# Substitutions in a nanobody against a Pseudonocardia PadR regulator

The surface this nanobody covers on its target, a PadR family transcriptional regulator from Pseudonocardia, runs from the end of a helix across neighboring strands and loops. It mixes acidic and basic side chains with a tyrosine and a proline.

Target sequence: MMRSYVQAHLDLLLLAAIRAEPGDGAAVIRHLRERSGGKFAPSSQRVYAALHHLERNRLVERYPEPRRYTLTNSGRRSLEMKRKELDSFVAGVHAVLGQGGAKARPTRAPAASPGSRSPRRG

Starting nanobody: EVQLVESGGGLVQPGGSLRLSCAASDYTSSISNEGWYRQAPGKGREFVAAITRSGGTAYADSVKGRFTISRDNSKNTVYLQMNSLRAEDTAVYYCAATLIGGPDIDYWGQGTQVTVSS

Every structure and binding outcome here is computed, not measured. Numbering is sequential along each chain and follows no antibody scheme.

At the start, the binder's CDR1 loop meets target E55, R62 and P64, while CDR2 lies against R58, E61, Y63 and P64. CDR3 reaches target E55, R56, R62 and R67, and framework F47 rests on target E65. Each mutant is built from and compared with the baseline, the best design so far.

## R53->E and T98->E

Binder R53 lies against target R58 despite their shared charge, and binder T98 grazes target R62. Carrying both substitutions, the binder is predicted to be greatly impaired relative to the baseline. No reliable pose emerges, so the contacts offer no explanation, and neither change can be singled out.

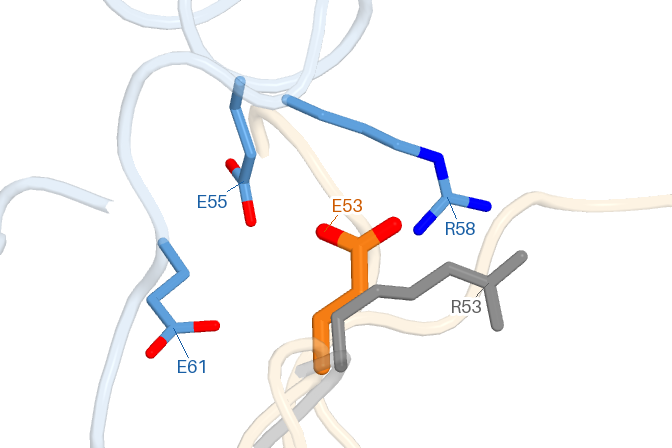
R53->E laid onto the earlier pose, with the old side chain gray, the new one orange and target E55, R58 and E61 blue. Here and below, any dashes link polar atoms that lie close in one sampled model; some don't hold up in repeat predictions, and the text doesn't count them.

## S32->N

S32 in CDR1 hydrogen-bonds to target E55. With S32->N in place, predicted binding is weaker than for the baseline. Asparagine keeps that bond, so the contacts leave the loss unexplained, though its extra bulk may fit poorly.

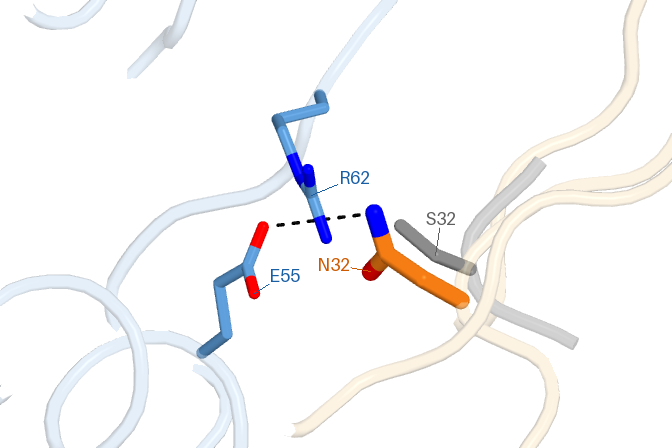
S32->N beside target E55 and R62.

## A58->S and P103->E

A58 in CDR2 rests on target Y63, while P103 in CDR3 has no lasting contact. Modelled binding with this pair improves, and the mutant becomes the baseline.

Binder S58 stays against Y63, and the backbone of binder E103 hydrogen-bonds to target R67. Binder I100 now reaches target H52, while binder S54 loses its backbone bond to target E61. Removing a rigid proline may let CDR3 settle better, but neither substitution is tested alone.

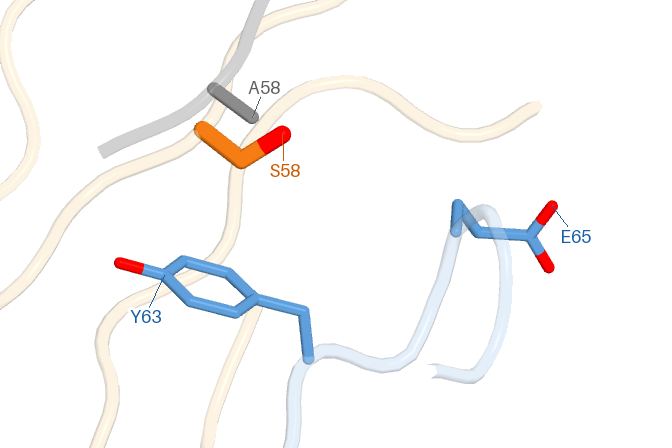
A58->S beside target Y63 and E65.

## R53->K

R53 in CDR2 sits near the positive charge of target R58. Carrying R53->K, the binder is expected to bind less well than the baseline. Lysine keeps the same charge pairing, so the contacts give no reason; arginine's broad, flat tip may suit this spot better.

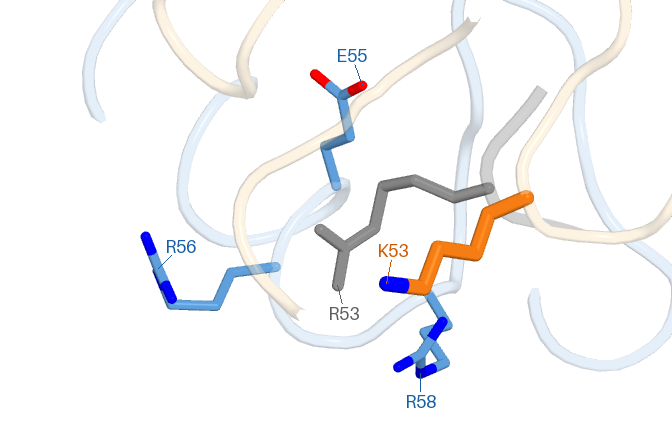
R53->K near target E55, R56 and R58.

## L99->D and I100->D

In CDR3, the L99 backbone hydrogen-bonds to target R62, and I100 nestles against target H52, E55 and R56. With both aspartates in place, computed binding is far weaker. Binder D99 keeps the backbone bond, but D100 touches only E55, acid against acid. Repulsion and lost packing are plausible causes, though this pair cannot separate the positions.

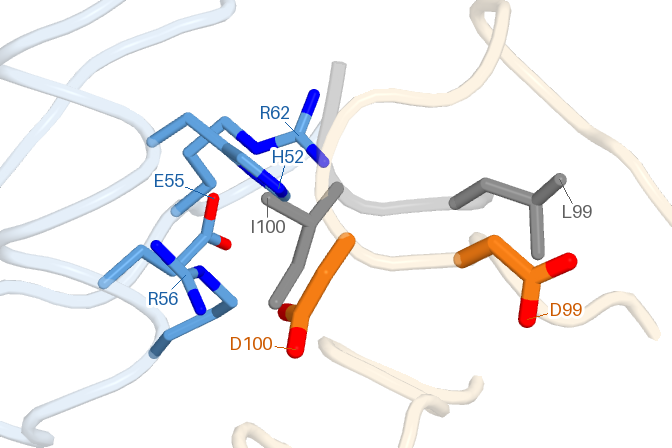
L99->D and I100->D with target H52, E55, R56 and R62.

## S30->D

S30 in CDR1 makes no consistent contact with the target. Predicted binding with S30->D improves, and it joins A58->S and P103->E in the baseline.

The aspartate forms a salt bridge with target R56. Binder S32 gains a hydrogen bond to target R62 and binder R53 to the target E55 backbone, while binder S54 lets go of target E61. The new charge pair probably anchors CDR1 against the helix.

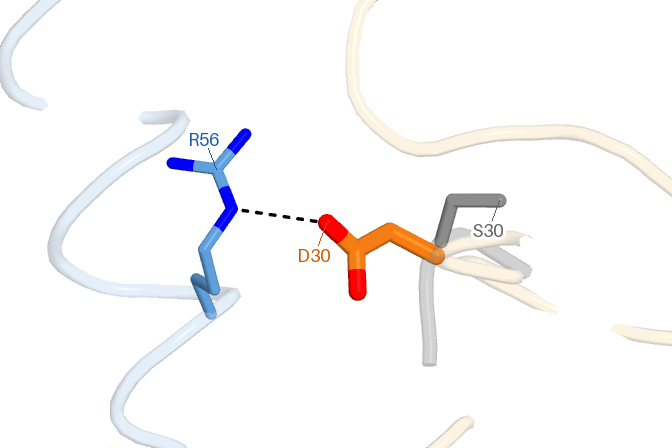
S30->D beside target R56.

## N33->S and S54->G

Binder N33 hydrogen-bonds to the target R62 backbone and leans on P64; binder S54 only skims target R58, E61 and T72. Carrying both substitutions, the binder is impaired in predicted binding.

S33 scarcely reaches R62 or P64, and G54 just brushes E61. Binder S32 loses its bond to R62, and binder R53 its bonds to target E55 and R58. The shorter residue at 33 is the likelier cause, since N33 makes the closer contacts.

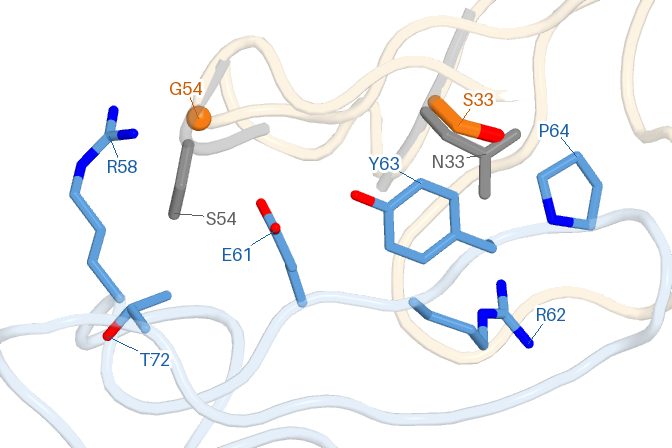
N33->S and S54->G with target R58, E61, R62, Y63, P64 and T72.

## N33->S

Here only binder N33, the partner of target P64 and the R62 backbone, changes. With N33->S in place, modelled binding is far weaker than for the baseline.

Serine again falls short. Binder S32 and R53 lose contacts too, although binder S54 regains its bond to target E61. Asparagine's reach seems to hold this region together. Why the loss is milder alongside S54->G is unclear.

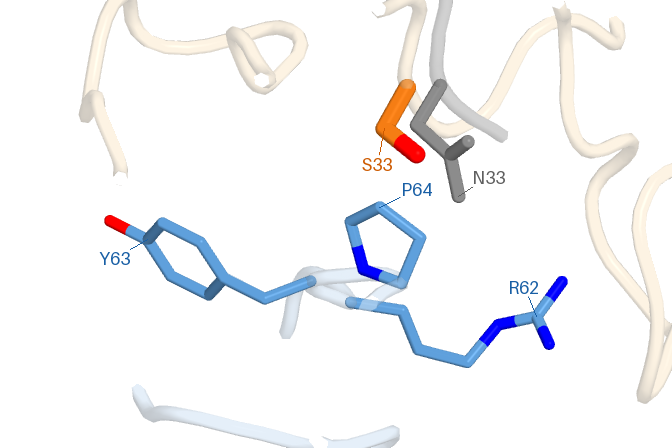
N33->S beside target R62, Y63 and P64.

## N33->S and G102->S

Binder N33 engages target R62 and P64, and G102 in CDR3 bonds to R62 through its own backbone. Computed binding with this pair worsens sharply. S102 preserves its backbone bond, whereas S33 makes only glancing contact and binder S32 releases R62. N33->S is probably enough to explain the loss.

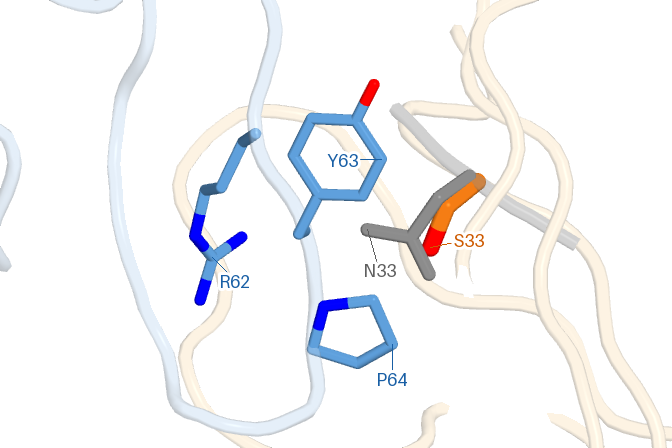
N33->S in the double mutant, with target R62, Y63 and P64.

## G102->S

Binder G102, whose backbone bonds to target R62, now changes alone. Carrying G102->S, the binder is essentially unchanged in predicted binding, and the baseline keeps glycine. The backbone bond survives, and binder E103 gains a salt bridge with target R67 without evident benefit. This supports blaming N33->S for the previous loss.

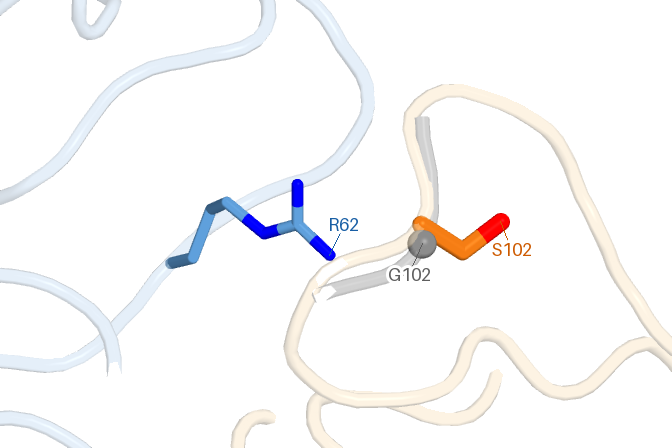
G102->S beside target R62.

## S29->R and N33->S

In CDR1, S29 has no stable target contact, while N33 holds target R62 and P64. With both substitutions in place, binding is expected to be much weaker. R29 finds no partner, S33 hardly meets the target, and binder S32 and R53 shed contacts. New bonds from binder S54 to target E61 and binder S58 to the target E65 backbone apparently cannot compensate.

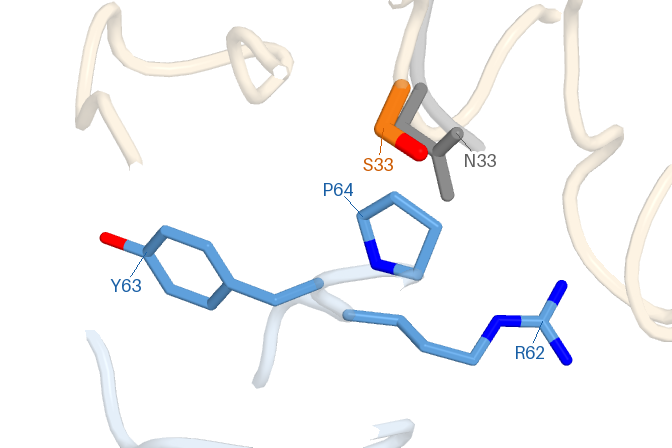
N33->S in this mutant, with target R62, Y63 and P64.

## S29->R

Binder S29, which lacks a regular partner on the target, changes by itself. Modelled binding with S29->R holds, and the baseline keeps serine. Arginine also stays unengaged, which likely explains the tolerance and again points to N33->S in the preceding pair.

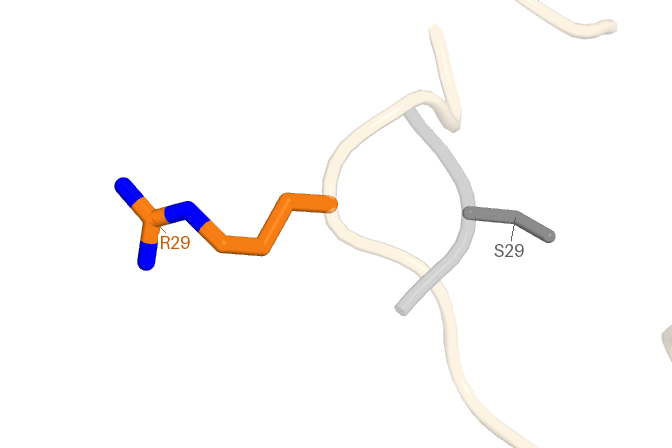
S29->R with the old binder laid onto the new pose and no target residue close enough to draw.

## S32->R and G102->Q

Binder S32 hydrogen-bonds to target E55 and R62, and the binder G102 backbone also bonds to R62. Carrying both substitutions, the binder is predicted to be impaired.

R32 forms a salt bridge with E55 but presses against positive R62, and Q102 merely brushes target H52. The backbone bonds from binder 99 and 102 to R62 vanish and binder R53 loses contacts, although binder E103 gains target Y48 and H52 and binder S54 gains E61. Disruption around R62 may outweigh the gains, with either substitution contributing.

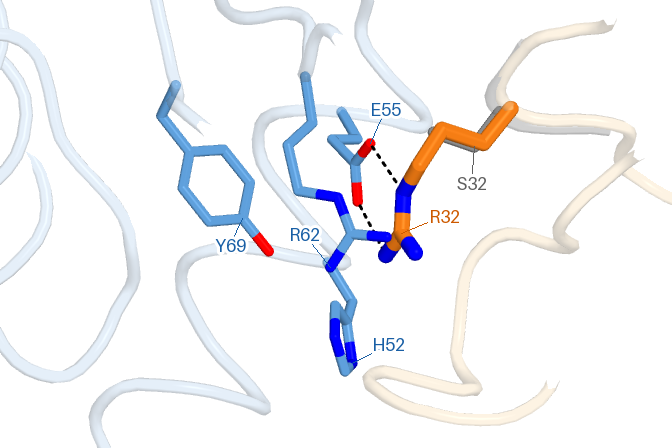
S32->R with target H52, E55, R62 and Y69.

## D104->I

D104 in CDR3 forms a salt bridge with target R67. With D104->I in place, computed binding is weaker than for the baseline. Isoleucine is uncharged and only grazes R67, so the missing salt bridge is the likely cost.

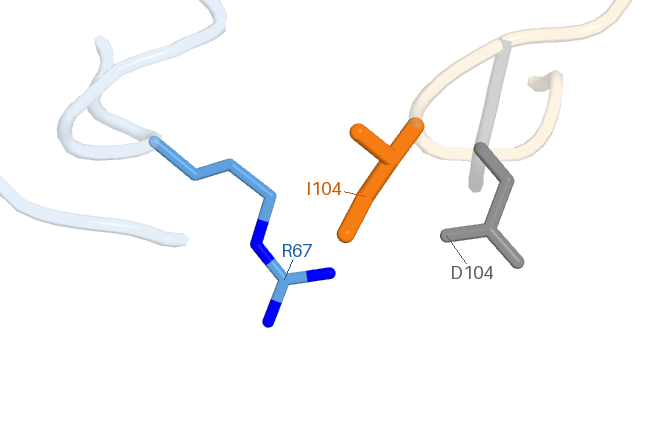
D104->I beside target R67.

## S32->K

The hydroxyl of binder S32 links target E55 and R62. Predicted binding with S32->K worsens greatly. The pose is too uncertain to read contacts from, but a long, positive side chain plausibly fits badly beside R62.

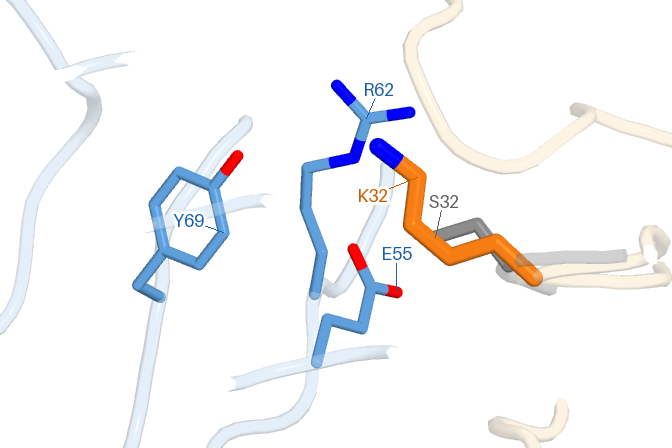
S32->K laid onto the earlier pose, with target E55, R62 and Y69.

## I100->D

Binder I100 lies against target H52, E55 and R56 on the helix. Carrying I100->D alone, the binder is severely impaired in modelled binding.

Aspartate keeps only the like-charged E55, and binder S32 and R53 lose contacts despite new bonds from binder S54 and S58. Charged residues have carbon stems on which isoleucine can rest; aspartate probably trades that packing for repulsion. This could also account for the earlier loss with L99->D.

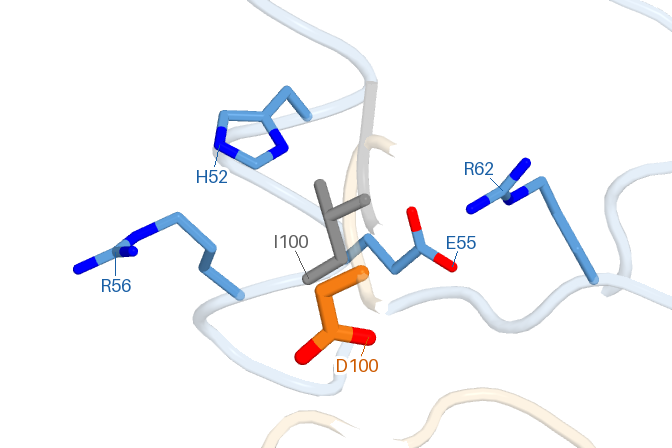
I100->D with target H52, E55, R56 and R62.

## S32->D and G101->L

Binder S32 bonds to target E55 and R62, while G101 in CDR3 lightly touches target H52 and R62. With both substitutions in place, predicted binding is far weaker.

D32 gains a salt bridge with R62 and bonds to its backbone, but sits near negative E55. L101 settles on H52, which binder I100 leaves, and binder R53 loses contacts. Either charge at 32 seems to meet a like-charged neighbor, although leucine may share the blame.

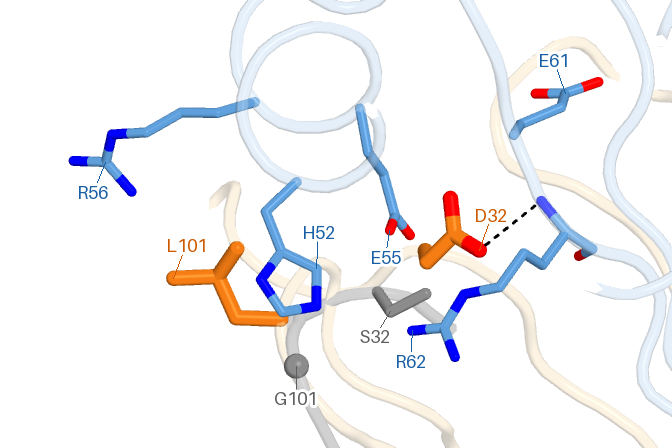
S32->D and G101->L with target H52, E55, R56, E61 and R62.

## S32->Q

Binder S32, bonded to target E55 and R62, here becomes a longer neutral residue. Computed binding with S32->Q worsens markedly. Glutamine gives up those bonds and lies against target E61, while binder N33 slips off target P64 and binder R53 off E55. Together with S32->N, this suggests that size matters here even without charge.

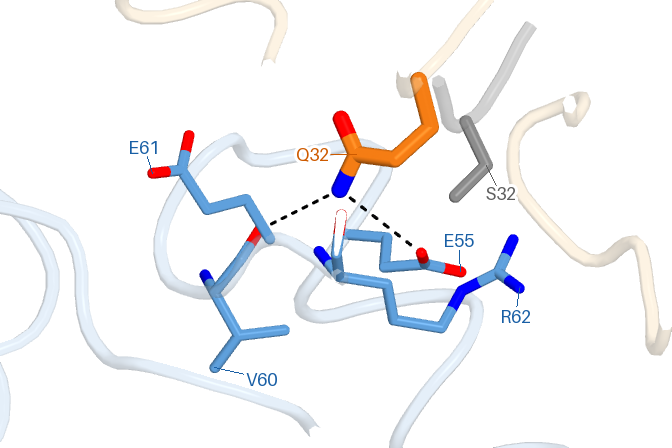
S32->Q with target E55, V60, E61 and R62.

## S58->F

S58 in CDR2 rests against target Y63. Carrying S58->F, the binder is expected to bind far less well than the baseline. Phenylalanine still touches Y63, so the contacts do not explain the drop. Its ring may be too bulky where alanine and serine fit.

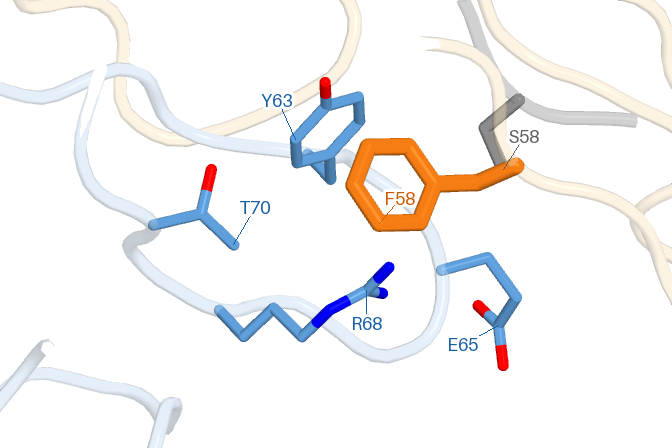
S58->F with target Y63, E65, R68 and T70.

## The design with S30->D, A58->S and P103->E

The best design overall carries these three substitutions. It is predicted to bind better than the starting nanobody, with moderate confidence in the modelled interface.

Final sequence: EVQLVESGGGLVQPGGSLRLSCAASDYTSDISNEGWYRQAPGKGREFVAAITRSGGTSYADSVKGRFTISRDNSKNTVYLQMNSLRAEDTAVYYCAATLIGGEDIDYWGQGTQVTVSS

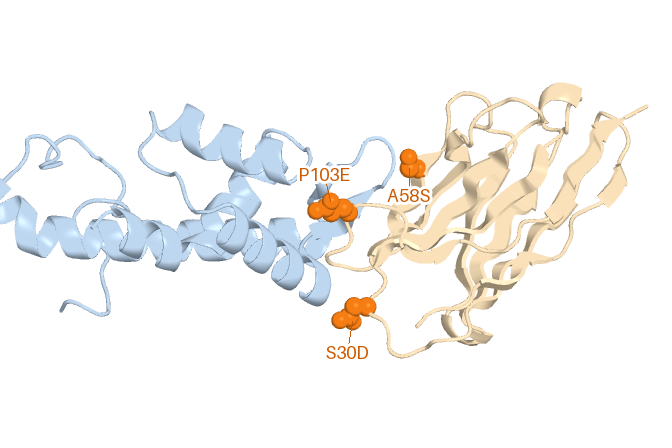
The final complex, with the target pale blue, the binder pale orange and the side chains that differ from the start as orange spheres.

## What this target wants from a binder

In CDR1, the predictions favor a small, neutral serine at 32 between target E55 and R62, and asparagine at 33 to reach the R62 backbone and P64. In CDR3 they favor hydrophobic isoleucine at 100 against the helix. Acidic residues suit binder positions 30 and 104, facing target R56 and R67. In CDR2, arginine is preferred to lysine at 53 and a small residue suits 58, with binder S58 and E103 supported only as a pair.

The predictions argue against enlarging or charging binder residue 32, shortening 33, placing an acid at 100, making 104 hydrophobic or putting a large ring at 58. Arginine at 29 and serine at 102 are tolerated, but bring no predicted gain.